# Mutating a minibinder against a DUF86 domain-containing protein

The target is a DUF86 domain-containing protein: MTRDAAVLLDDILESIEKIEEYARGANERDFKSDGLMQDAILRRLELIGEAVKSIPEKTRSENPRVPWREIAGLRDVLIHAYFGVEPERVWKVVKRDLPALKREATRLRDSLKKR

Starting binder: MTKEEYERFRRDFEEFLREAKRRVKAGEITSEEAKRLFDELAEEKGYRKGWGFEILYFYGKLQIMLHELQ

Computed backbone of the complex, before any changes:
Amino acid sequence: MTRDAAVLLDDILESIEKIEEYARGANERDFKSDGLMQDAILRRLELIGEAVKSIPEKTRSENPRVPWREIAGLRDVLIHAYFGVEPERVWKVVKRDLPALKREATRLRDSLKKR
Amino acid sequence: MTKEEYERFRRDFEEFLREAKRRVKAGEITSEEAKRLFDELAEEKGYRKGWGFEILYFYGKLQIMLHELQ
Repeated sequence: MTRDAAVLLDDILESIEKIEEYARGANERDFKSDGLMQDAILRRLELIGEAVKSIPEKTRSENPRVPWREIAGLRDVLIHAYFGVEPERVWKVVKRDLPALKREATRLRDSLKKR
Repeated sequence: MTKEEYERFRRDFEEFLREAKRRVKAGEITSEEAKRLFDELAEEKGYRKGWGFEILYFYGKLQIMLHELQ
């Protein structure tokens, strides 16, 4: 229902904010050399994917610009592909694309709460 | 991004993955060549800003496929 989706978006936003905290003051070189930071950010991306899986299709269709399916699938590909995926590819998503996801998740969460 | 743009994006990368699997299996290209061709598709088709999650997802699928062929 609408309340459940708002809670899931709160969880997504919390994980985004944690990623921002973990990355604060860091650059790509720092990320590439810091396995703890890598693991922490990976865990939060996985949590975002899990929350997205539970968001109702109705809510997802209201914002088709968000790549819901690919975000929901991140856990599966990152667990396996992390051993073969260069850290800089993850970092680029964190720096270039996460802000837009935060903006869209915030707008959807706020829209659902105004109901 | 429109629904049609998104569906085209998915089709392009799904077709890429199928063809890359065939070519690597056949020995026509190496795993490293497949990775380079992936990046070239992303750049050539203009799938750049705003598509990072999609690209990361499909790159992960490529890595899984390449690992399974080893």

All structures and binding outcomes here come from computation, not experiment.

## Step 1: G60Y

Q: G60, in the binder's third helix, only grazes target V77. What is the predicted effect of G60Y on affinity?

A: Predicted affinity falls sharply, so the starting design remains the baseline. The tyrosine meets target V77, L78, A81 and V85, while binder Y59 loses target V85. The ring probably crowds a spot where glycine lets the helix sit close.

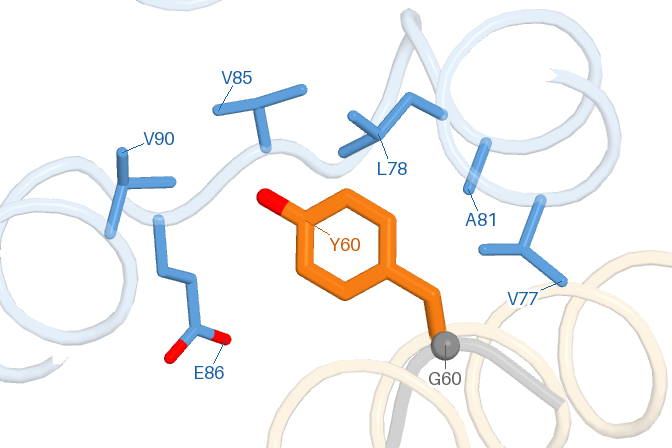
G60Y near target V77, L78, A81 and V85, with the old residue gray, the new one orange and target residues blue. Dashes in these pictures mark polar contacts in a single prediction; some don't hold up in repeat predictions, and the text doesn't count them.

## Step 2: Y59A

Q: Binder Y59, in helix 3, lies against target V85 and R89 and hydrogen-bonds to E86. Could you say whether Y59A is favourable for binding?

A: It is predicted to be neutral and is not kept. Alanine retains only target R89, which also gains contacts from binder F38 and Y47. These may offset the missing ring.

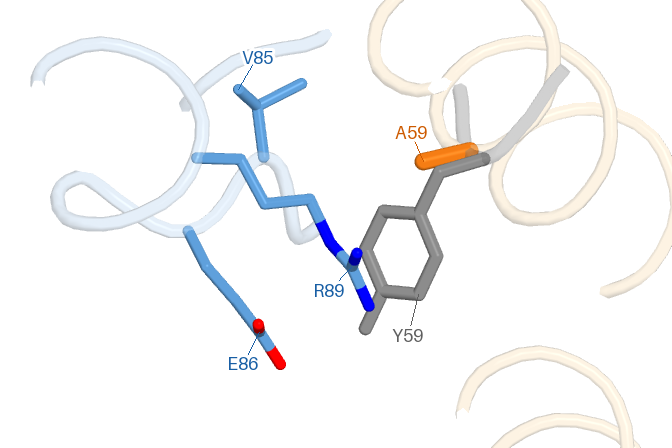
Y59A beside target V85, E86 and R89.

## Step 3: L56W

Q: Binder L56, in helix 3, rests on target L74, R89 and V93. Can you tell whether L56W improves or worsens binding?

A: It greatly worsens predicted binding, and leucine stays. Tryptophan reaches target L45, L78 and V90, but binder F53, Y59 and I64 all lose some packing. Its bulk seems to unseat its neighbours, even though this patch is hydrophobic.

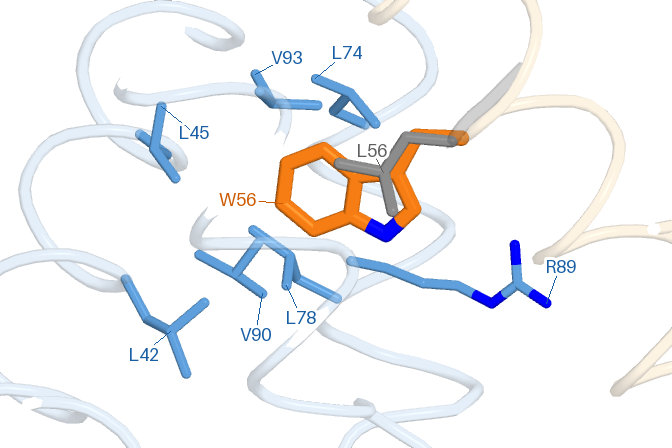
L56W among target L45, L74, L78, V90 and V93.

## Step 4: G52Q

Q: Binder G52, at the start of helix 3, makes a backbone hydrogen bond to target D97. Is G52Q likely to make the binder stickier?

A: Yes, it is predicted to be stickier, and G52Q enters the baseline. Glutamine keeps the bond and lies along target K92, V93, R96 and D97, plausibly covering surface that glycine leaves bare. Elsewhere, binder E14 gains a salt bridge to target R69, while binder Y6 trades target E70 for R65.

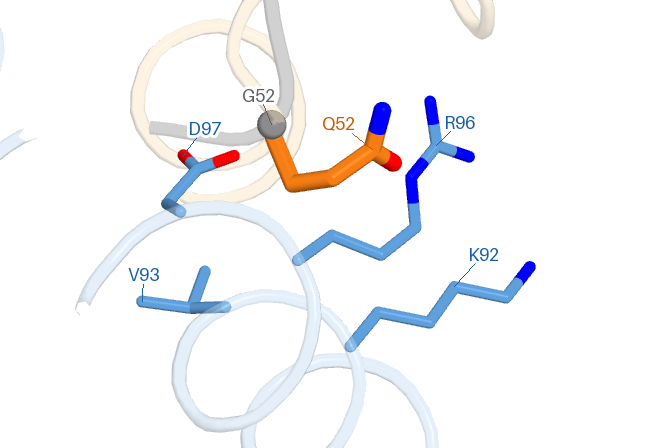
G52Q with target K92, V93, R96 and D97.

## Step 5: Y57H

Q: Binder Y57, in helix 3, spans target E70, G73 and V77. Would Y57H disrupt binding?

A: Yes, modelled binding is badly disrupted, so tyrosine stays. Histidine touches only target E70. The smaller, more polar ring probably cannot cover the shallow surface at target G73 and V77.

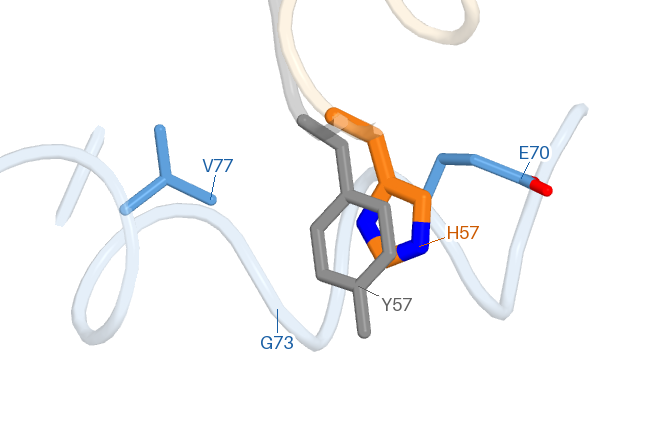
Y57H facing target E70, G73 and V77.

## Step 6: Q52L

Q: Binder Q52 now contacts target K92, V93, R96 and D97. How does Q52L affect affinity?

A: There is no discernible effect on computed affinity, and Q52 remains. Leucine keeps those contacts and the backbone bond to target D97, suggesting that packing matters more here than glutamine's amide.

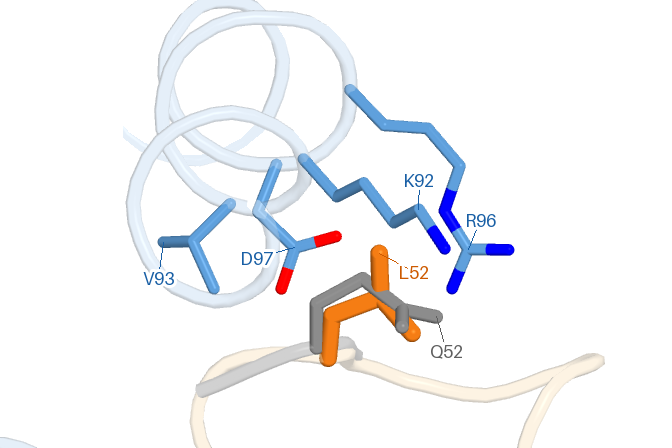
Q52L against target K92, V93, R96 and D97.

## Step 7: F38R

Q: Binder F38, in helix 2, makes only glancing contact with target R89. Is F38R a favourable change?

A: No, it is predicted to be strongly unfavourable and is dropped. No reliable bound structure emerges. Arginine might repel target R89 or disturb the binder's own packing, but neither idea can be checked against contacts.

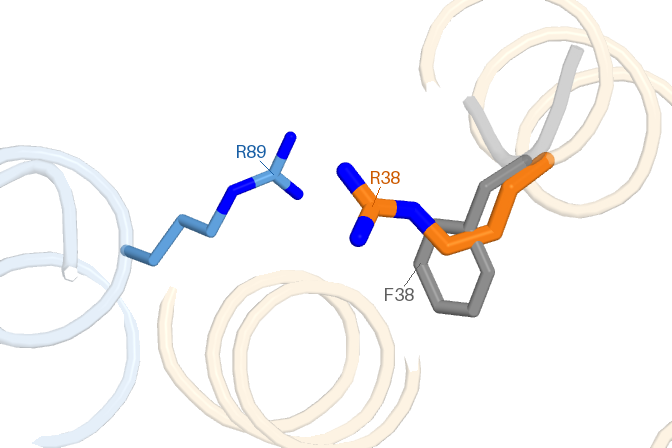
F38R overlaid on the earlier design's pose, near target R89.

## Step 8: E54Y

Q: Binder E54, in helix 3, sits against target E70, another negative residue. Does E54Y improve or worsen binding?

A: Neither; the prediction looks neutral, and E54 stays. Tyrosine touches target P67 and E70 and removes the pairing of like charges, so that repulsion may cost little.

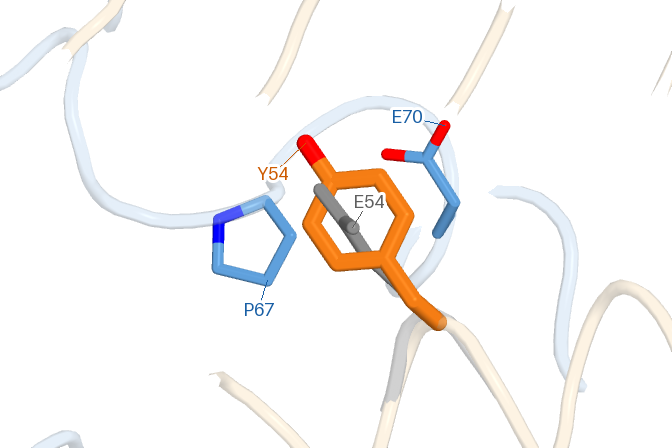
E54Y beside target P67 and E70.

## Step 9: Q52K

Q: Binder Q52 touches target D97 along with K92, V93 and R96. Is Q52K likely to make the binder stickier?

A: No, it is expected to be far less sticky, and the baseline holds. The variant cannot be placed on the target with confidence. Repulsion from target K92 and R96 may outweigh any attraction to D97.

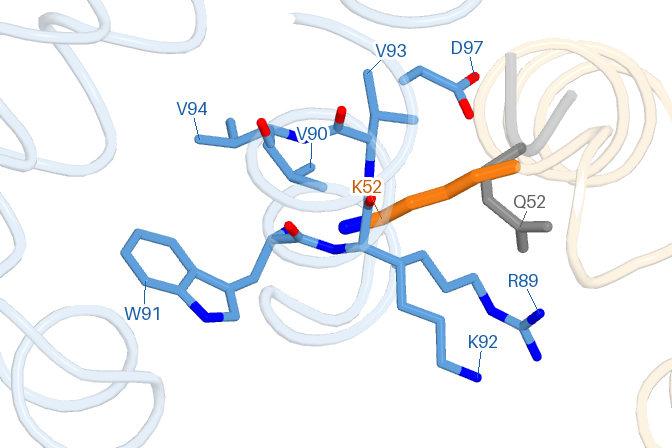
Q52K overlaid on the earlier design's pose, near target K92, V93 and D97.

## Step 10: Y6I

Q: Binder Y6, in helix 1, leans on target R65 and hydrogen-bonds to its backbone. Would Y6I disrupt binding?

A: No, it enhances predicted binding and joins G52Q in the baseline. Isoleucine gives up the hydrogen bond but fits along target R65, V66 and P67, while binder R10 gains packing against target E70. A compact hydrophobic side chain may suit this target loop better.

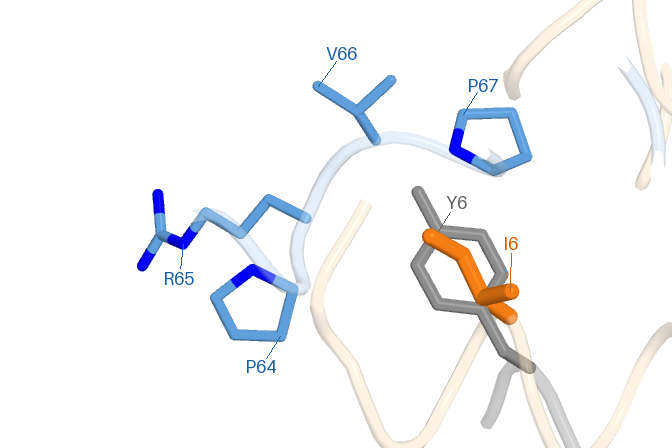
Y6I along target P64, R65, V66 and P67.

## Step 11: F53L

Q: Binder F53, in helix 3, nestles among target I71, L74, V93, D97, L98 and L101. What does F53L do to affinity?

A: Predicted affinity is essentially unchanged, so the baseline keeps F53. Leucine loses target L98 and L101 but holds the rest, including a backbone bond to D97. It apparently fills enough of this largely hydrophobic pocket.

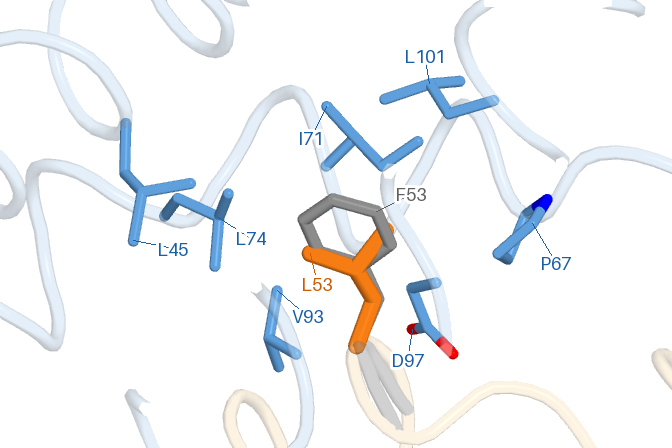
F53L among target I71, L74, V93, D97 and L101.

## Step 12: Y59F

Q: In the current baseline, binder Y59 rests on target R89. Could you say whether Y59F is favourable?

A: It is computed to be very unfavourable and is set aside. There is no trustworthy model of the complex. The earlier contacts do not explain this: only a hydroxyl is removed, and alanine is tolerated here in the starting design.

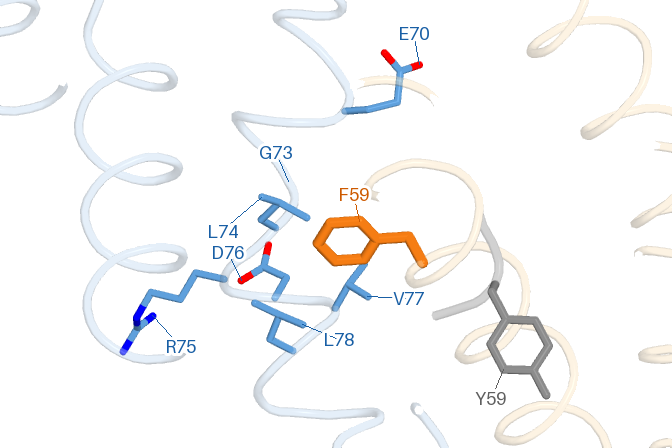
Y59F overlaid on the earlier design's pose, with target G73, L74, V77 and L78.

## Step 13: Q52R

Q: Binder Q52 lies across target K92, V93, R96 and D97. Can you tell whether Q52R improves or worsens binding?

A: It worsens predicted binding severely, and Q52 stays. Arginine keeps the same contacts but brings positive charge close to target R96. Since lysine also fares badly while glutamine and leucine do well, repulsion is the likely cause.

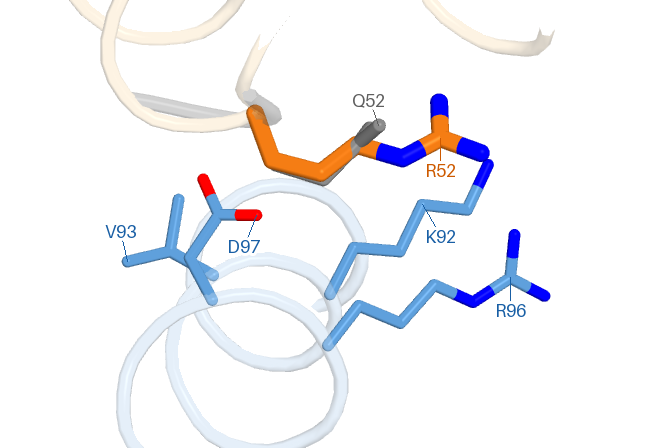
Q52R beside target K92, V93, R96 and D97.

## Step 14: Q52R, F53G and K61L

Q: In binder helix 3, Q52 contacts the target's R96 patch, F53 fills the pocket around target I71, and K61 touches target V77. Are Q52R, F53G and K61L together likely to make the binder stickier?

A: No, it is predicted to be much less sticky, and none is kept. Its position on the target is uncertain. Q52R is harmful alone, and glycine probably empties the pocket and loosens the helix, but the separate effects of F53G and K61L are unknown.

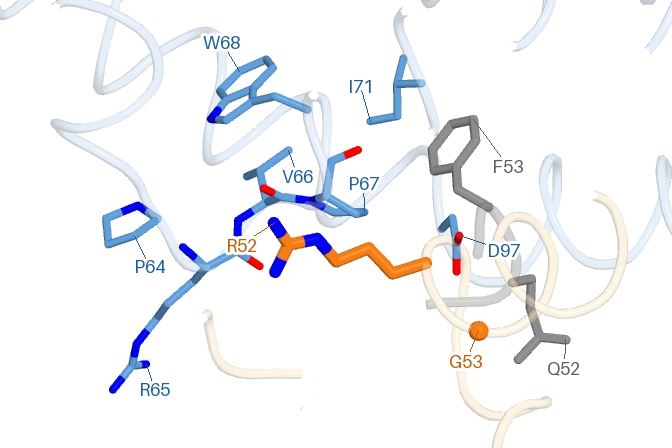
F53G and Q52R overlaid on the earlier design's pose, near target P67, I71 and D97.

## Step 15: K3E

Q: Binder K3, early in helix 1, touches target P64. Would K3E disrupt binding?

A: No, modelled binding looks undisturbed, and K3 is retained. Glutamate touches the same proline, suggesting that the sign of the charge matters little here.

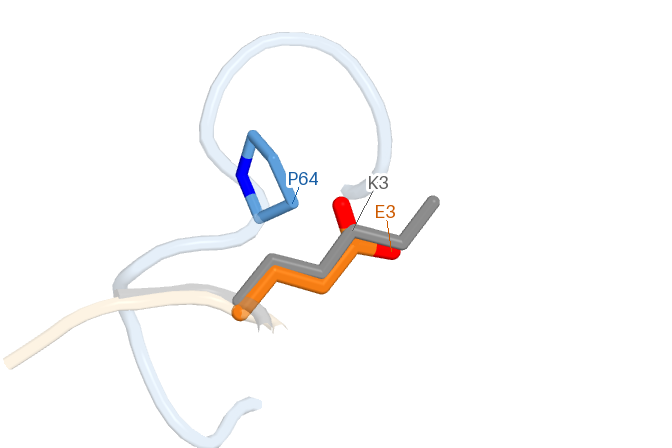
K3E next to target P64.

## Step 16: R10K

Q: Binder R10, in helix 1, lies against target R69 and E70 and forms a salt bridge with the latter. How does R10K affect affinity?

A: Predicted affinity decreases, so R10 stays. Lysine remains near the positive target R69 but loses E70, and the bridge from binder E14 to target R69 also disappears. Arginine's longer reach and broad charged tip probably support this network.

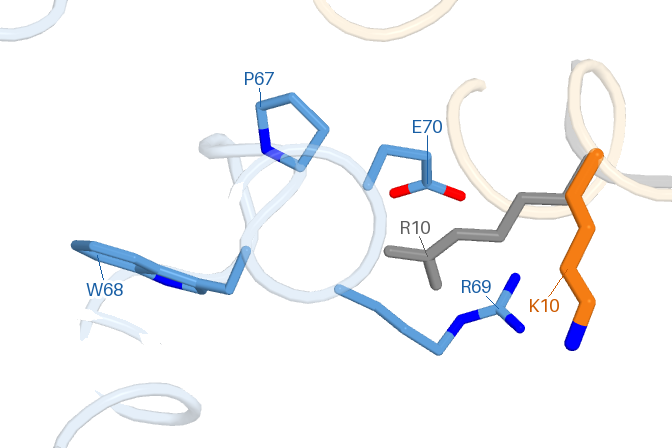
R10K near target R69 and E70.

## Step 17: K49T

Q: Binder K49, in the loop before helix 3, just brushes target R96. Is K49T a favourable change?

A: It is predicted to be neither favourable nor harmful and is not adopted. Threonine's contact with target R96 is equally faint, so this side chain likely contributes little.

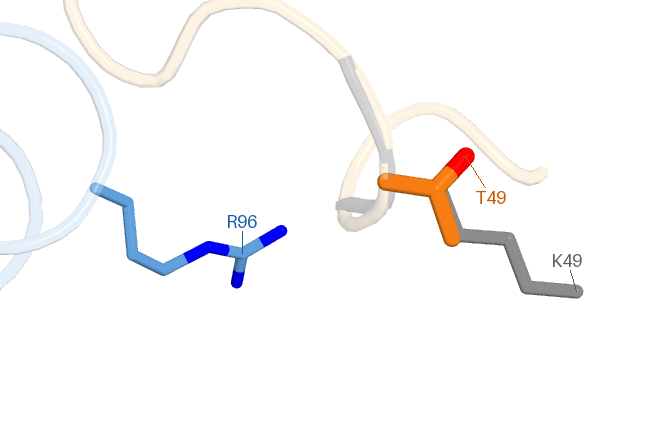
K49T near target R96.

## Step 18: F53L, E54M and Y59F

Q: In binder helix 3, F53 occupies the pocket around target I71, E54 meets target P67 and E70, and Y59 rests on target R89. Do F53L, E54M and Y59F together improve or worsen binding?

A: They improve predicted binding, and all enter the baseline. L53 holds target I71, L74, V93 and D97; M54 covers target P67 and E70 without a like charge; F59 meets target E86 and R89.

Relief of repulsion may help, but E54M is never tested alone and E54Y is neutral. Singly, F53L is neutral and Y59F very harmful, so the gain seems to depend on the combination, in a way the contacts do not settle.

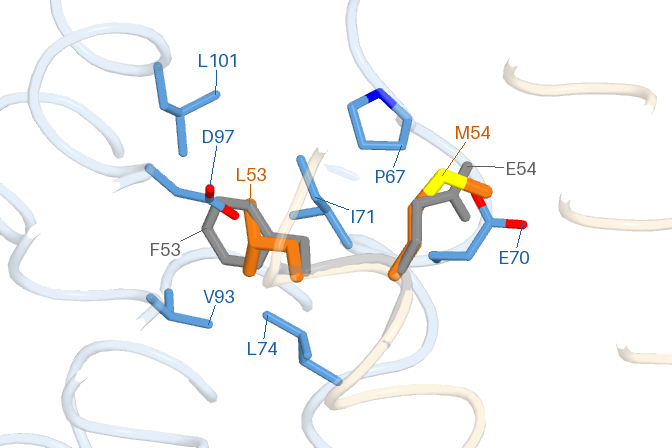
F53L and E54M with target P67, E70, I71, L74 and V93.

## Step 19: K3I

Q: Binder K3 still touches P64 in the target loop. Is K3I likely to make the binder stickier?

A: No, predicted binding is about the same, and K3 stays. Isoleucine also meets target P64, so a more hydrophobic side chain appears to add nothing.

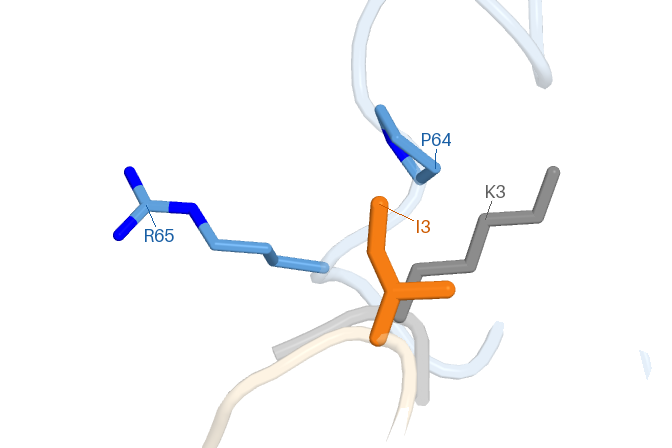
K3I beside target P64 and R65.

## The resulting design

The best design carries Y6I, G52Q, F53L, E54M and Y59F, and is predicted to bind far better than the start.

Final binder: MTKEEIERFRRDFEEFLREAKRRVKAGEITSEEAKRLFDELAEEKGYRKGWQLMILYFFGKLQIMLHELQ

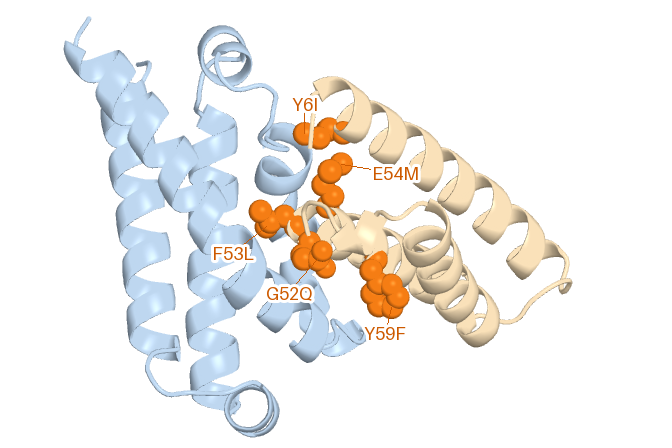
The final complex, with the target pale blue, the binder pale orange and side chains that differ from the start as orange spheres.

## What this target wants from a binder

The predictions favour an interface carried by binder helix 3, with side chains sized to fit. Position 52 does best with an uncharged side chain, glutamine or leucine, beside target K92 and R96. Position 53 suits phenylalanine or leucine in the hydrophobic pocket, 56 suits leucine, and 57 suits tyrosine across target G73 and V77. M54 and F59 are supported only as a set with L53.

On binder helix 1, the predictions favour isoleucine at 6 against the target loop and arginine at 10 bridging to target E70. Binder positions 3 and 49 tolerate the changes tried.

The models argue against large rings at binder positions 56 and 60, positive charge at 52, arginine at 38, histidine at 57, lysine at 10, and Y59F alone. Reaching more of the target does not by itself improve predicted binding, particularly when neighbouring residues lose their packing.